Biochemist: Which surface of the target does the binder cover?

Structural biologist: A patch of helices and an adjoining strand region on L-2-amino-thiazoline-4-carboxylic acid hydrolase from Streptomyces, with exposed hydrophobic side chains bordered by charged ones. All the structures are computed, and each outcome reflects a model's rating of the interface, with nothing measured.

Biochemist: The target sequence is MKMTDTHPASPVGDDIPYLQFWWLHDARWYQGVLKRYGPDAANEINEEAARFMARRVGRWCARRYGIRLDDRPLEEFLPRFALIQQIMFPDDRHMRIQHTLLSDSEWETAITDIFPKRMLRAAGTTDGYRCPCMAMRSGWFEAVGVSGQDERLECELEGGQACRFRMKVTRPGVNDDGTDGAAGADR

The starting 65-residue minibinder is MTKAEEISKLLKRQAEFLLEMYQNAKSRGSPRAERIKKRAEEAIKEYKEHGIDSPVEEMKKKLKS

Here is the predicted structure of the unmutated complex.
Amino acid sequence: MKMTDTHPASPVGDDIPYLQFWWLHDARWYQGVLKRYGPDAANEINEEAARFMARRVGRWCARRYGIRLDDRPLEEFLPRFALIQQIMFPDDRHMRIQHTLLSDSEWETAITDIFPKRMLRAAGTTDGYRCPCMAMRSGWFEAVGVSGQDERLECELEGGQACRFRMKVTRPGVNDDGTDGAAGADR
Amino acid sequence: MTKAEEISKLLKRQAEFLLEMYQNAKSRGSPRAERIKKRAEEAIKEYKEHGIDSPVEEMKKKLKS
């Protein structure tokens, strides 16, 4: 009995597109709420669902792969943090992502060719749609115990060339009482 | 999939992430490019030591560009 051994840990294309089947279901839930209760309700519910899912997947990943910031340099943290996104969107064709370090506590992320957004655009759902990307990212950061300022700089669904984000972390921990420590990096 | 195979895939993804981050930093003239390169070299070394099926030579080529 090996069927489960080939799916949960294999992010590359197999013959059965289980992830796309569940994205179809998810899209129909959004449209059902939209048609019955309007876009404000649909967007709010979608953001709550995305945040919840992101937090739970993120906590599972954090325990399994040791994902935490602490006093680590960002080039050590980010490759592990990115595993959460890679597990949730495992196919290269789902999106393309680039990361740029701006400082010891700040980076930008640019994402293009986002498959779920392409599906929404093809279905004509983009009018009034609010991307849950910030809610999802919030769930990931909460899951790994990271705080800071996360800002969406650009949205592909709003006419941008990409979805772009800038995150500036606040270093938590035992240095809250330090004179030049984490307290100076907040907000 | 075995634990060894999972670890090998993890190490590969870590190395690939850092290589892409390095190439982006280098193309932008970032002062952090050398620090990222050193981290990428460490990730490639770990992948070579513990990976099951390793395209290490391809990764080394990307570091030199």

How do they meet?

Structural biologist: The binder's first helix runs from the target's R64 and Y65, across P79, A82 and L83, to the strand at H99 and T100. Its second helix faces L101 and the acidic E75, E76 and D104.

Biochemist: The opening round is F17->M, in the middle of the binder's first helix. What happens?

Structural biologist: The design ranks higher and becomes the incumbent, the best so far. The phenylalanine rests against the target's L78, P79, A82 and H99. Methionine trades L78 for I97, while binder M21 picks up H99. A flexible chain may settle more easily at this junction of helix and strand.

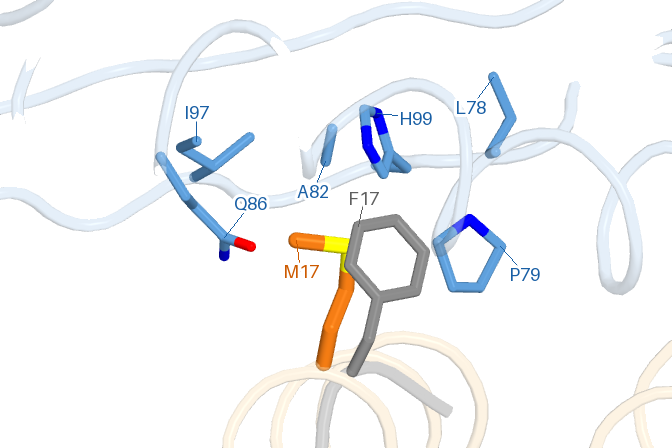
F17->M near target L78, P79, A82, I97 and H99, with the old side chain gray, the new one orange and target residues blue. Throughout, dashed lines are the polar contacts of just the one model drawn; the discussion ignores those that don't recur across predictions.

Biochemist: And R13->F + M17->F + E41->K?

Structural biologist: The modelled interaction gets stronger, and all three are carried forward. In the first helix, R13 touches only the target's Q86, whereas F13 also covers A82 and L83. F17 regains its earlier contacts, and position 41, in the second helix, has no steady partner. Covering more hydrophobic surface is a plausible cause, though no substitution is isolated.

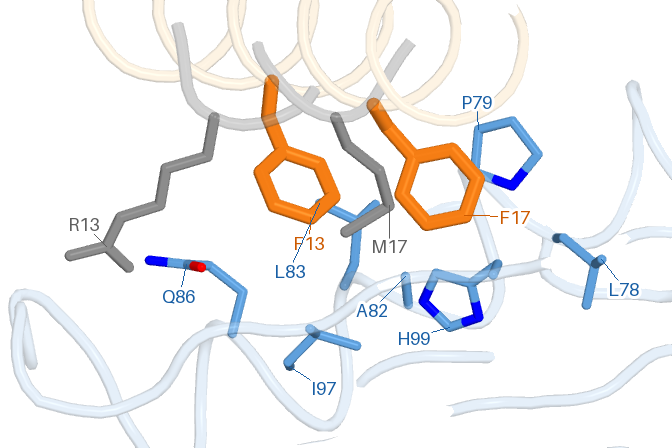
M17->F and R13->F beside target L78, P79, A82, L83, Q86 and H99.

Biochemist: What about F17->W + S30->R + R35->Y?

Structural biologist: That design is far less likely to bind, by the model, which cannot place it reliably. In the incumbent, loop residue S30 hydrogen-bonds to the target's D180, and R35 in the second helix forms salt bridges with E75 and D104. Losing those, or crowding the F17 site with tryptophan, could be responsible.

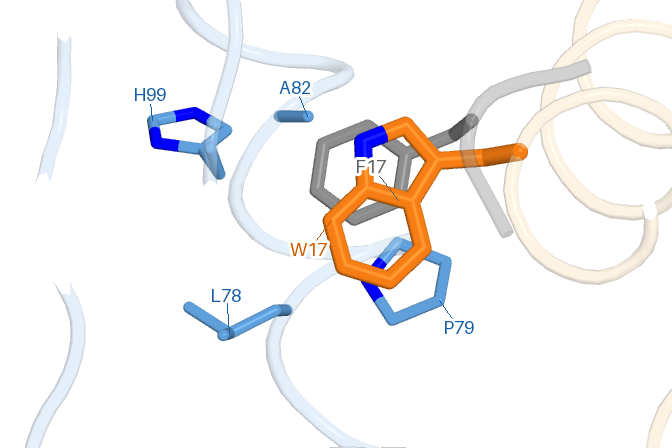
F17->W with target L78, P79, A82 and H99.

Biochemist: How does Q14->H fare, in the first helix?

Structural biologist: It ranks far worse. Glutamine lies against the target's P79 and hydrogen-bonds to its backbone. Histidine keeps only the packing, and binder L18 loses touch with E75. The stiffer ring may fit this spot poorly.

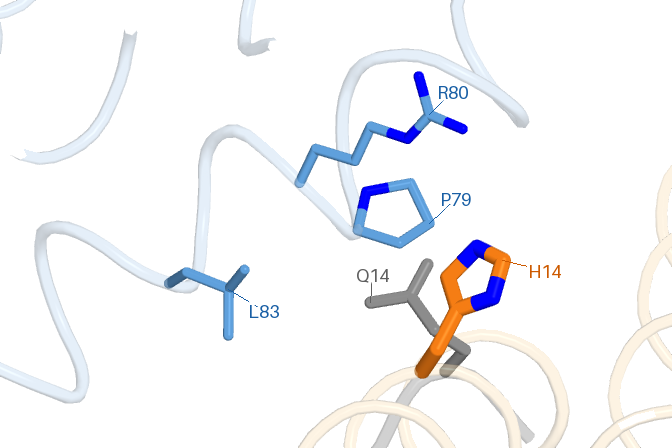
Q14->H next to target P79, R80 and L83.

Biochemist: Next comes F13->W + N24->E + I36->V.

Structural biologist: Together they are predicted to diminish binding. W13 keeps the phenylalanine's contacts and adds a hydrogen bond to the target's P79 backbone. Late in the first helix, E24 retains the bond to T100 but loses the one to H99's backbone. In the second helix, V36 hardly reaches L101, which isoleucine covers. Either loss along the strand might outweigh the gain.

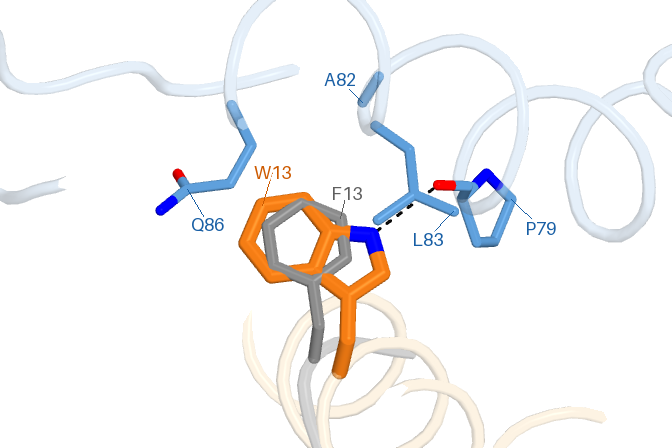
F13->W against target P79, A82, L83 and Q86.

Biochemist: What does E6->R do, near the start of the first helix?

Structural biologist: It ranks lower. Glutamate forms a salt bridge with the target's R64 and a hydrogen bond to Y65. Arginine still lies against R64, but gives up both bonds and brings two positive charges together.

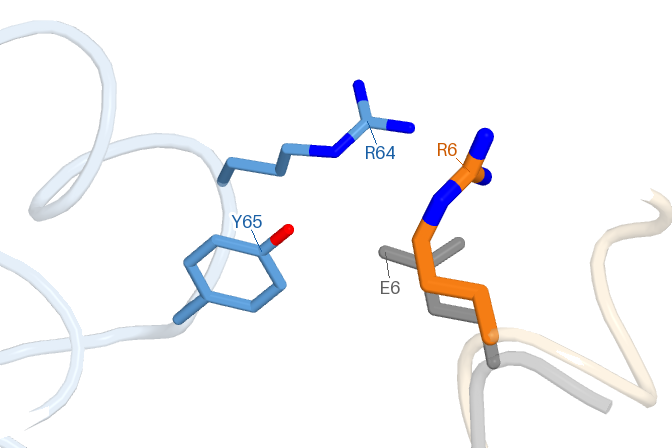
E6->R facing target R64 and Y65.

Biochemist: And E6->N + Q14->K + L18->N, all in the first helix?

Structural biologist: The modelled interaction gets much weaker, with no dependable placement of the binder. The substitutions remove the glutamate paired with target R64, the glutamine on P79, and the leucine lying across E75 and P79. Their effects cannot be separated.

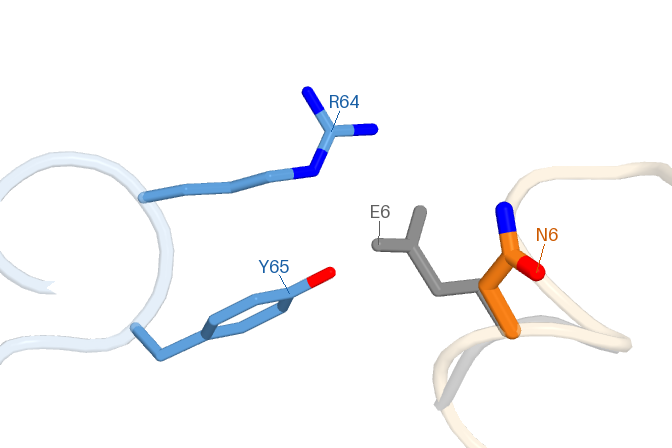
E6->N near target R64 and Y65, with the variant laid onto the earlier design's pose.

Biochemist: What about E6->D, which keeps the charge?

Structural biologist: It ranks far lower. Aspartate is one carbon shorter and holds no steady contact with the target, losing both R64 and Y65. Reach apparently matters as well as charge. That may be why arginine, which at least touches R64, costs less.

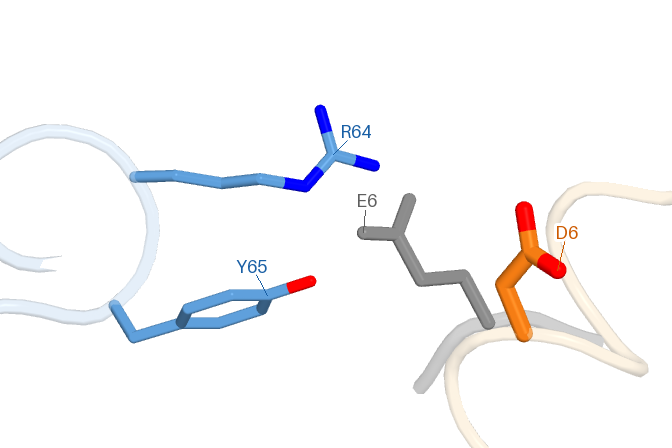
E6->D with target R64 and Y65.

Biochemist: And E6->D + F13->S?

Structural biologist: This pair is predicted to diminish binding sharply. D6 again has no partner. Serine hydrogen-bonds to the target's Q86 but leaves A82 and L83 uncovered. Since E6->D alone does so much damage, the serine's share is unclear.

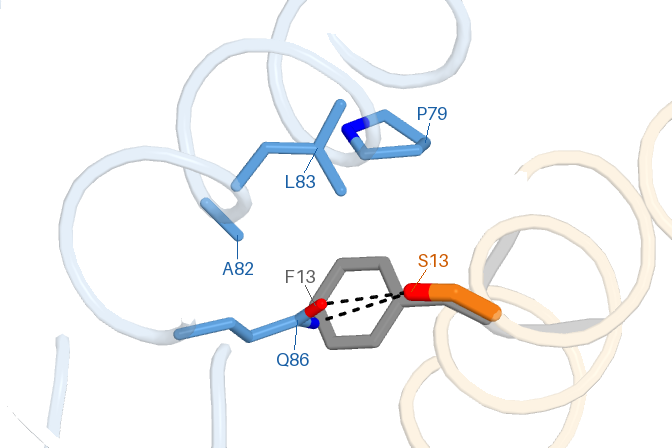
F13->S beside target P79, A82, L83 and Q86.

Biochemist: How does R35->F turn out, in the second helix?

Structural biologist: By the model, it is much less likely to bind. Arginine bridges the target's E75 and D104, while phenylalanine only grazes E75. Binder R32 picks up a salt bridge to E75, evidently without making up the loss. This acidic spot seems to want a positive charge at 35.

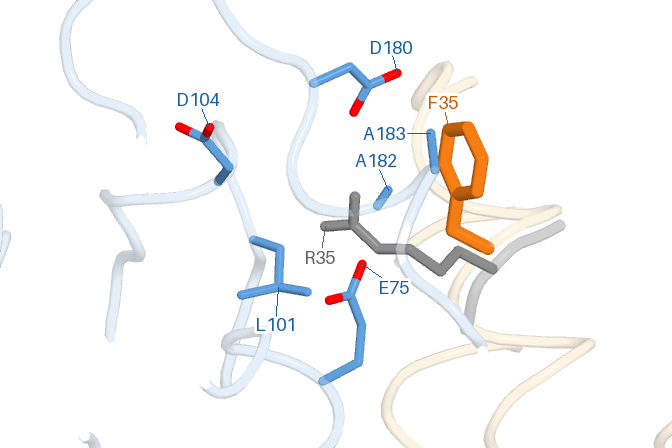
R35->F among target E75, L101 and D104.

Biochemist: What about L18->K, in the first helix?

Structural biologist: It ranks far worse, and the model finds no trustworthy binding mode. Leucine packs against the target's E75 and P79. Despite the acid nearby, my inference is that the site needs a nonpolar side chain to lie on the proline.

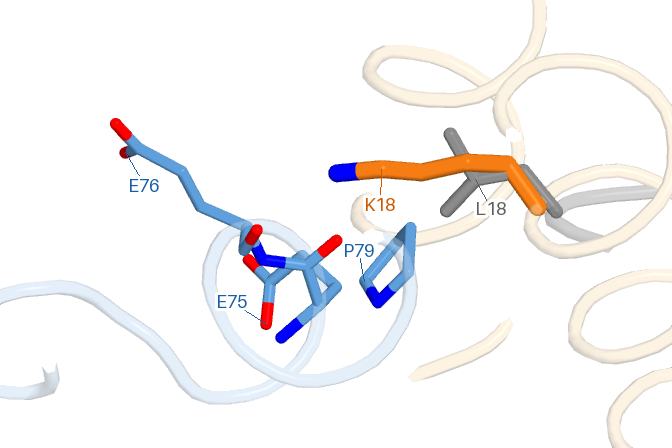
L18->K near target E75, E76 and P79, with the variant laid onto the earlier design's pose.

Biochemist: Then F13->K + M21->L + R32->F?

Structural biologist: The ranking is about level, so the incumbent stays. K13 keeps only the target's L83, and L21, in the first helix, keeps E75 and H99 but drops L101. Early in the second helix, R32 touches L101 and S103 and bonds to D180 and the backbones of L102 and G178. Phenylalanine exchanges those bonds for packing along L101, L102 and S103. Gains and losses may cancel.

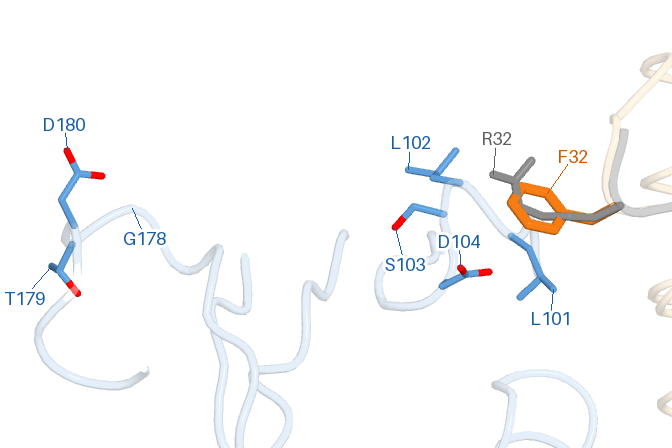
R32->F with target L101, L102, S103, G178 and D180.

Biochemist: And R32->L + P55->N?

Structural biologist: These are predicted to boost binding, and both enter the incumbent. Leucine likewise gives up the arginine's polar bonds and lies along the target's L101, L102 and S103. Loop position 55 has no steady target contact either way. Nonpolar packing at 32 is the likelier explanation, though an indirect effect of N55 remains possible. Binder Q14 also loses its bond to P79's backbone, so that bond alone hardly explains the earlier histidine result.

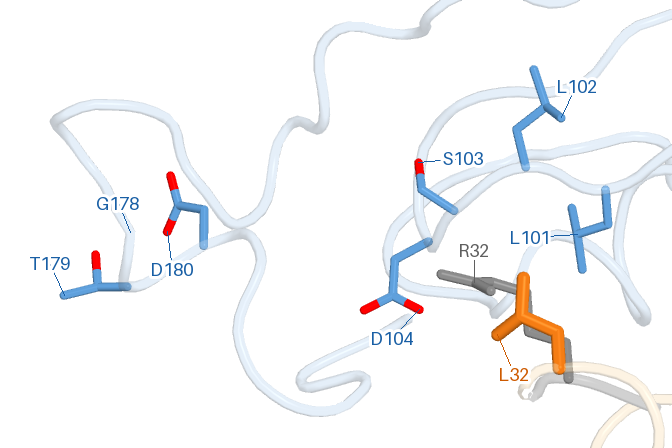
R32->L alongside target L101, L102, S103, G178 and D180.

Biochemist: What does L18->Y + M21->T give?

Structural biologist: The modelled interaction gets weaker. Y18 keeps the leucine's packing and adds a hydrogen bond to the target's E75 backbone. But the short T21 loses E75 and only brushes H99 and L101, and binder N24 loses its bond to T100. A gap at 21 may cost more than the tyrosine adds.

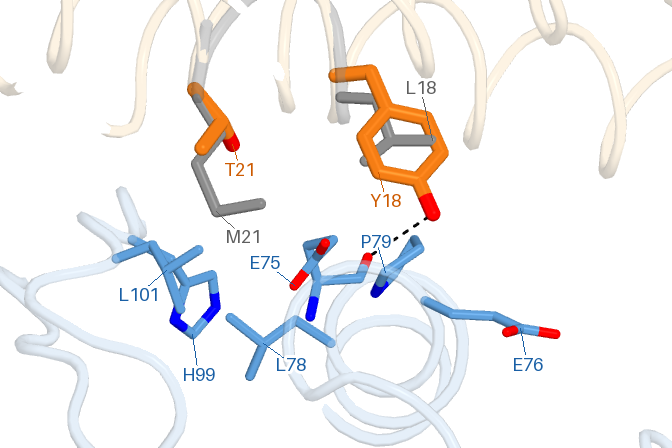
L18->Y and M21->T near target E75, P79, H99 and L101.

Biochemist: And F13->L + M21->F + L32->M?

Structural biologist: Predicted binding is essentially unchanged, and the incumbent stands. L13 keeps the target's L83 and Q86 but loses A82. F21 reaches L78, P79 and H99, while binder F17 shifts off L78 and H99. M32 trades L102 for D104. The hydrophobic side chains seem able to share out this surface in different ways.

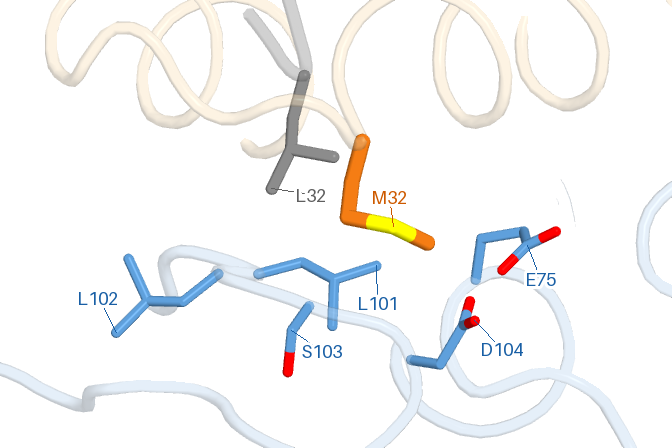
L32->M beside target L101, L102, S103 and D104.

Biochemist: What about E6->R + E20->G + R28->Y?

Structural biologist: That combination ranks worse. R6 again sets its charge beside the target's R64. Further along the first helix, G20 loses a faint contact with I97 and Q98, and Y28 rests on T100 as arginine does. Glycine may loosen the helix, but E6->R could account for the drop, given its effect alone.

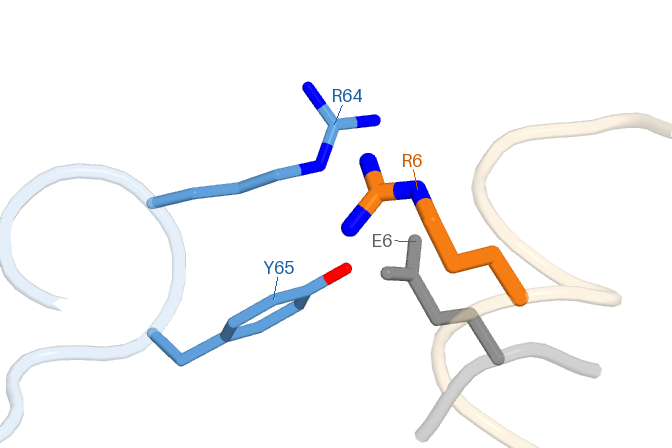
E6->R opposite target R64 and Y65.

Biochemist: How about R28->S + R39->L?

Structural biologist: The design is less likely to bind, by the model. Serine no longer reaches the target's T100, and binder N24 loses its hydrogen bond there too. In the second helix, L39 touches E75 and E76 where arginine touches E75, but it offers those acids no positive charge. Either change could contribute.

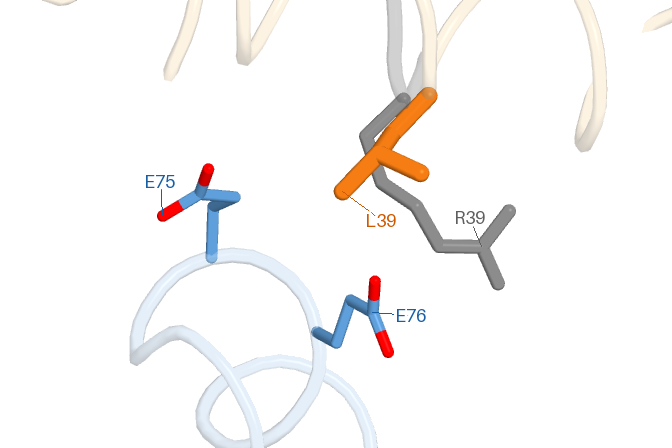
R39->L against target E75 and E76.

Biochemist: And M1->Y + N24->H + R39->Q?

Structural biologist: It ranks much lower. The binder's first residue has no steady target contact before or after. H24 keeps the hydrogen bonds to the target's Q98 and T100 but loses the one to H99's backbone. Q39 touches E75 and E76, again without a charge. These modest contact changes don't fully explain so large a fall.

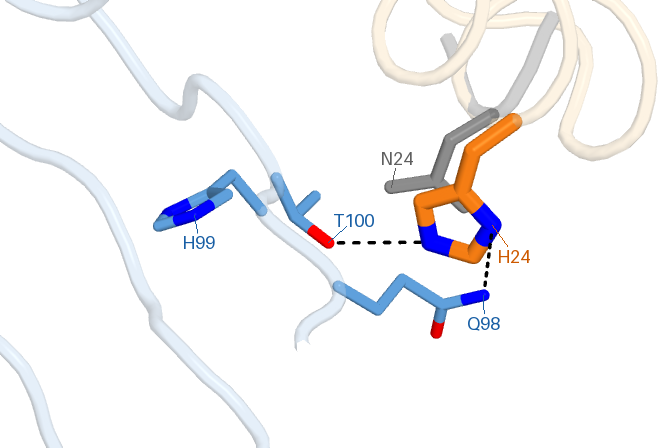
N24->H with target Q98, H99 and T100.

Biochemist: Which design is best overall?

Structural biologist: The one carrying R13->F + R32->L + E41->K + P55->N, with F17 restored. It ranks far higher than the start, and its predicted interface is confident. Its sequence is MTKAEEISKLLKFQAEFLLEMYQNAKSRGSPLAERIKKRAKEAIKEYKEHGIDSNVEEMKKKLKS

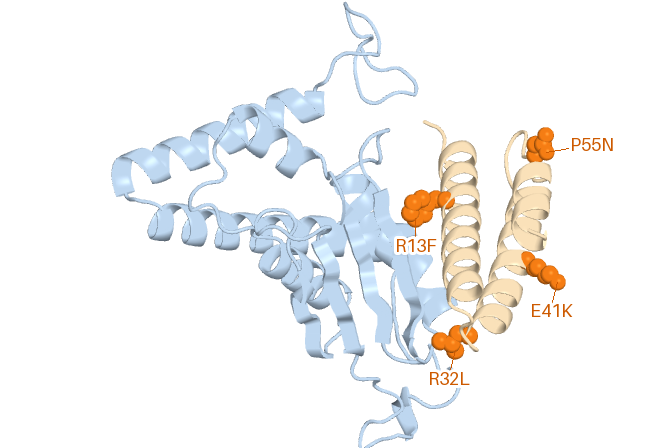
The whole final complex, target pale blue and binder pale orange, with side chains that differ from the start as orange spheres.

Biochemist: So what does this target want from a binder?

Structural biologist: The predictions favor a hydrophobic middle with matched charges at its edges. Binder L10, F13, F17, L18 and M21 cover the target from Y65 through P79 and L83 to H99, while L32 and I36 lie on L101. Positions 13, 21 and 32 tolerate some variation, and methionine also suits 17.

The clearest preferences, from single substitutions, are glutamate at 6 to reach the target's R64 and Y65, glutamine at 14 and leucine at 18 on P79, and arginine at 35 between E75 and D104. Evidence from combined changes more tentatively supports keeping N24 and R28 on the strand and R39 near E75.

By these predictions, avoid a shorter or positive side chain at 6, histidine at 14, lysine at 18 and an uncharged ring at 35, and be wary of shrinking 21 or 36.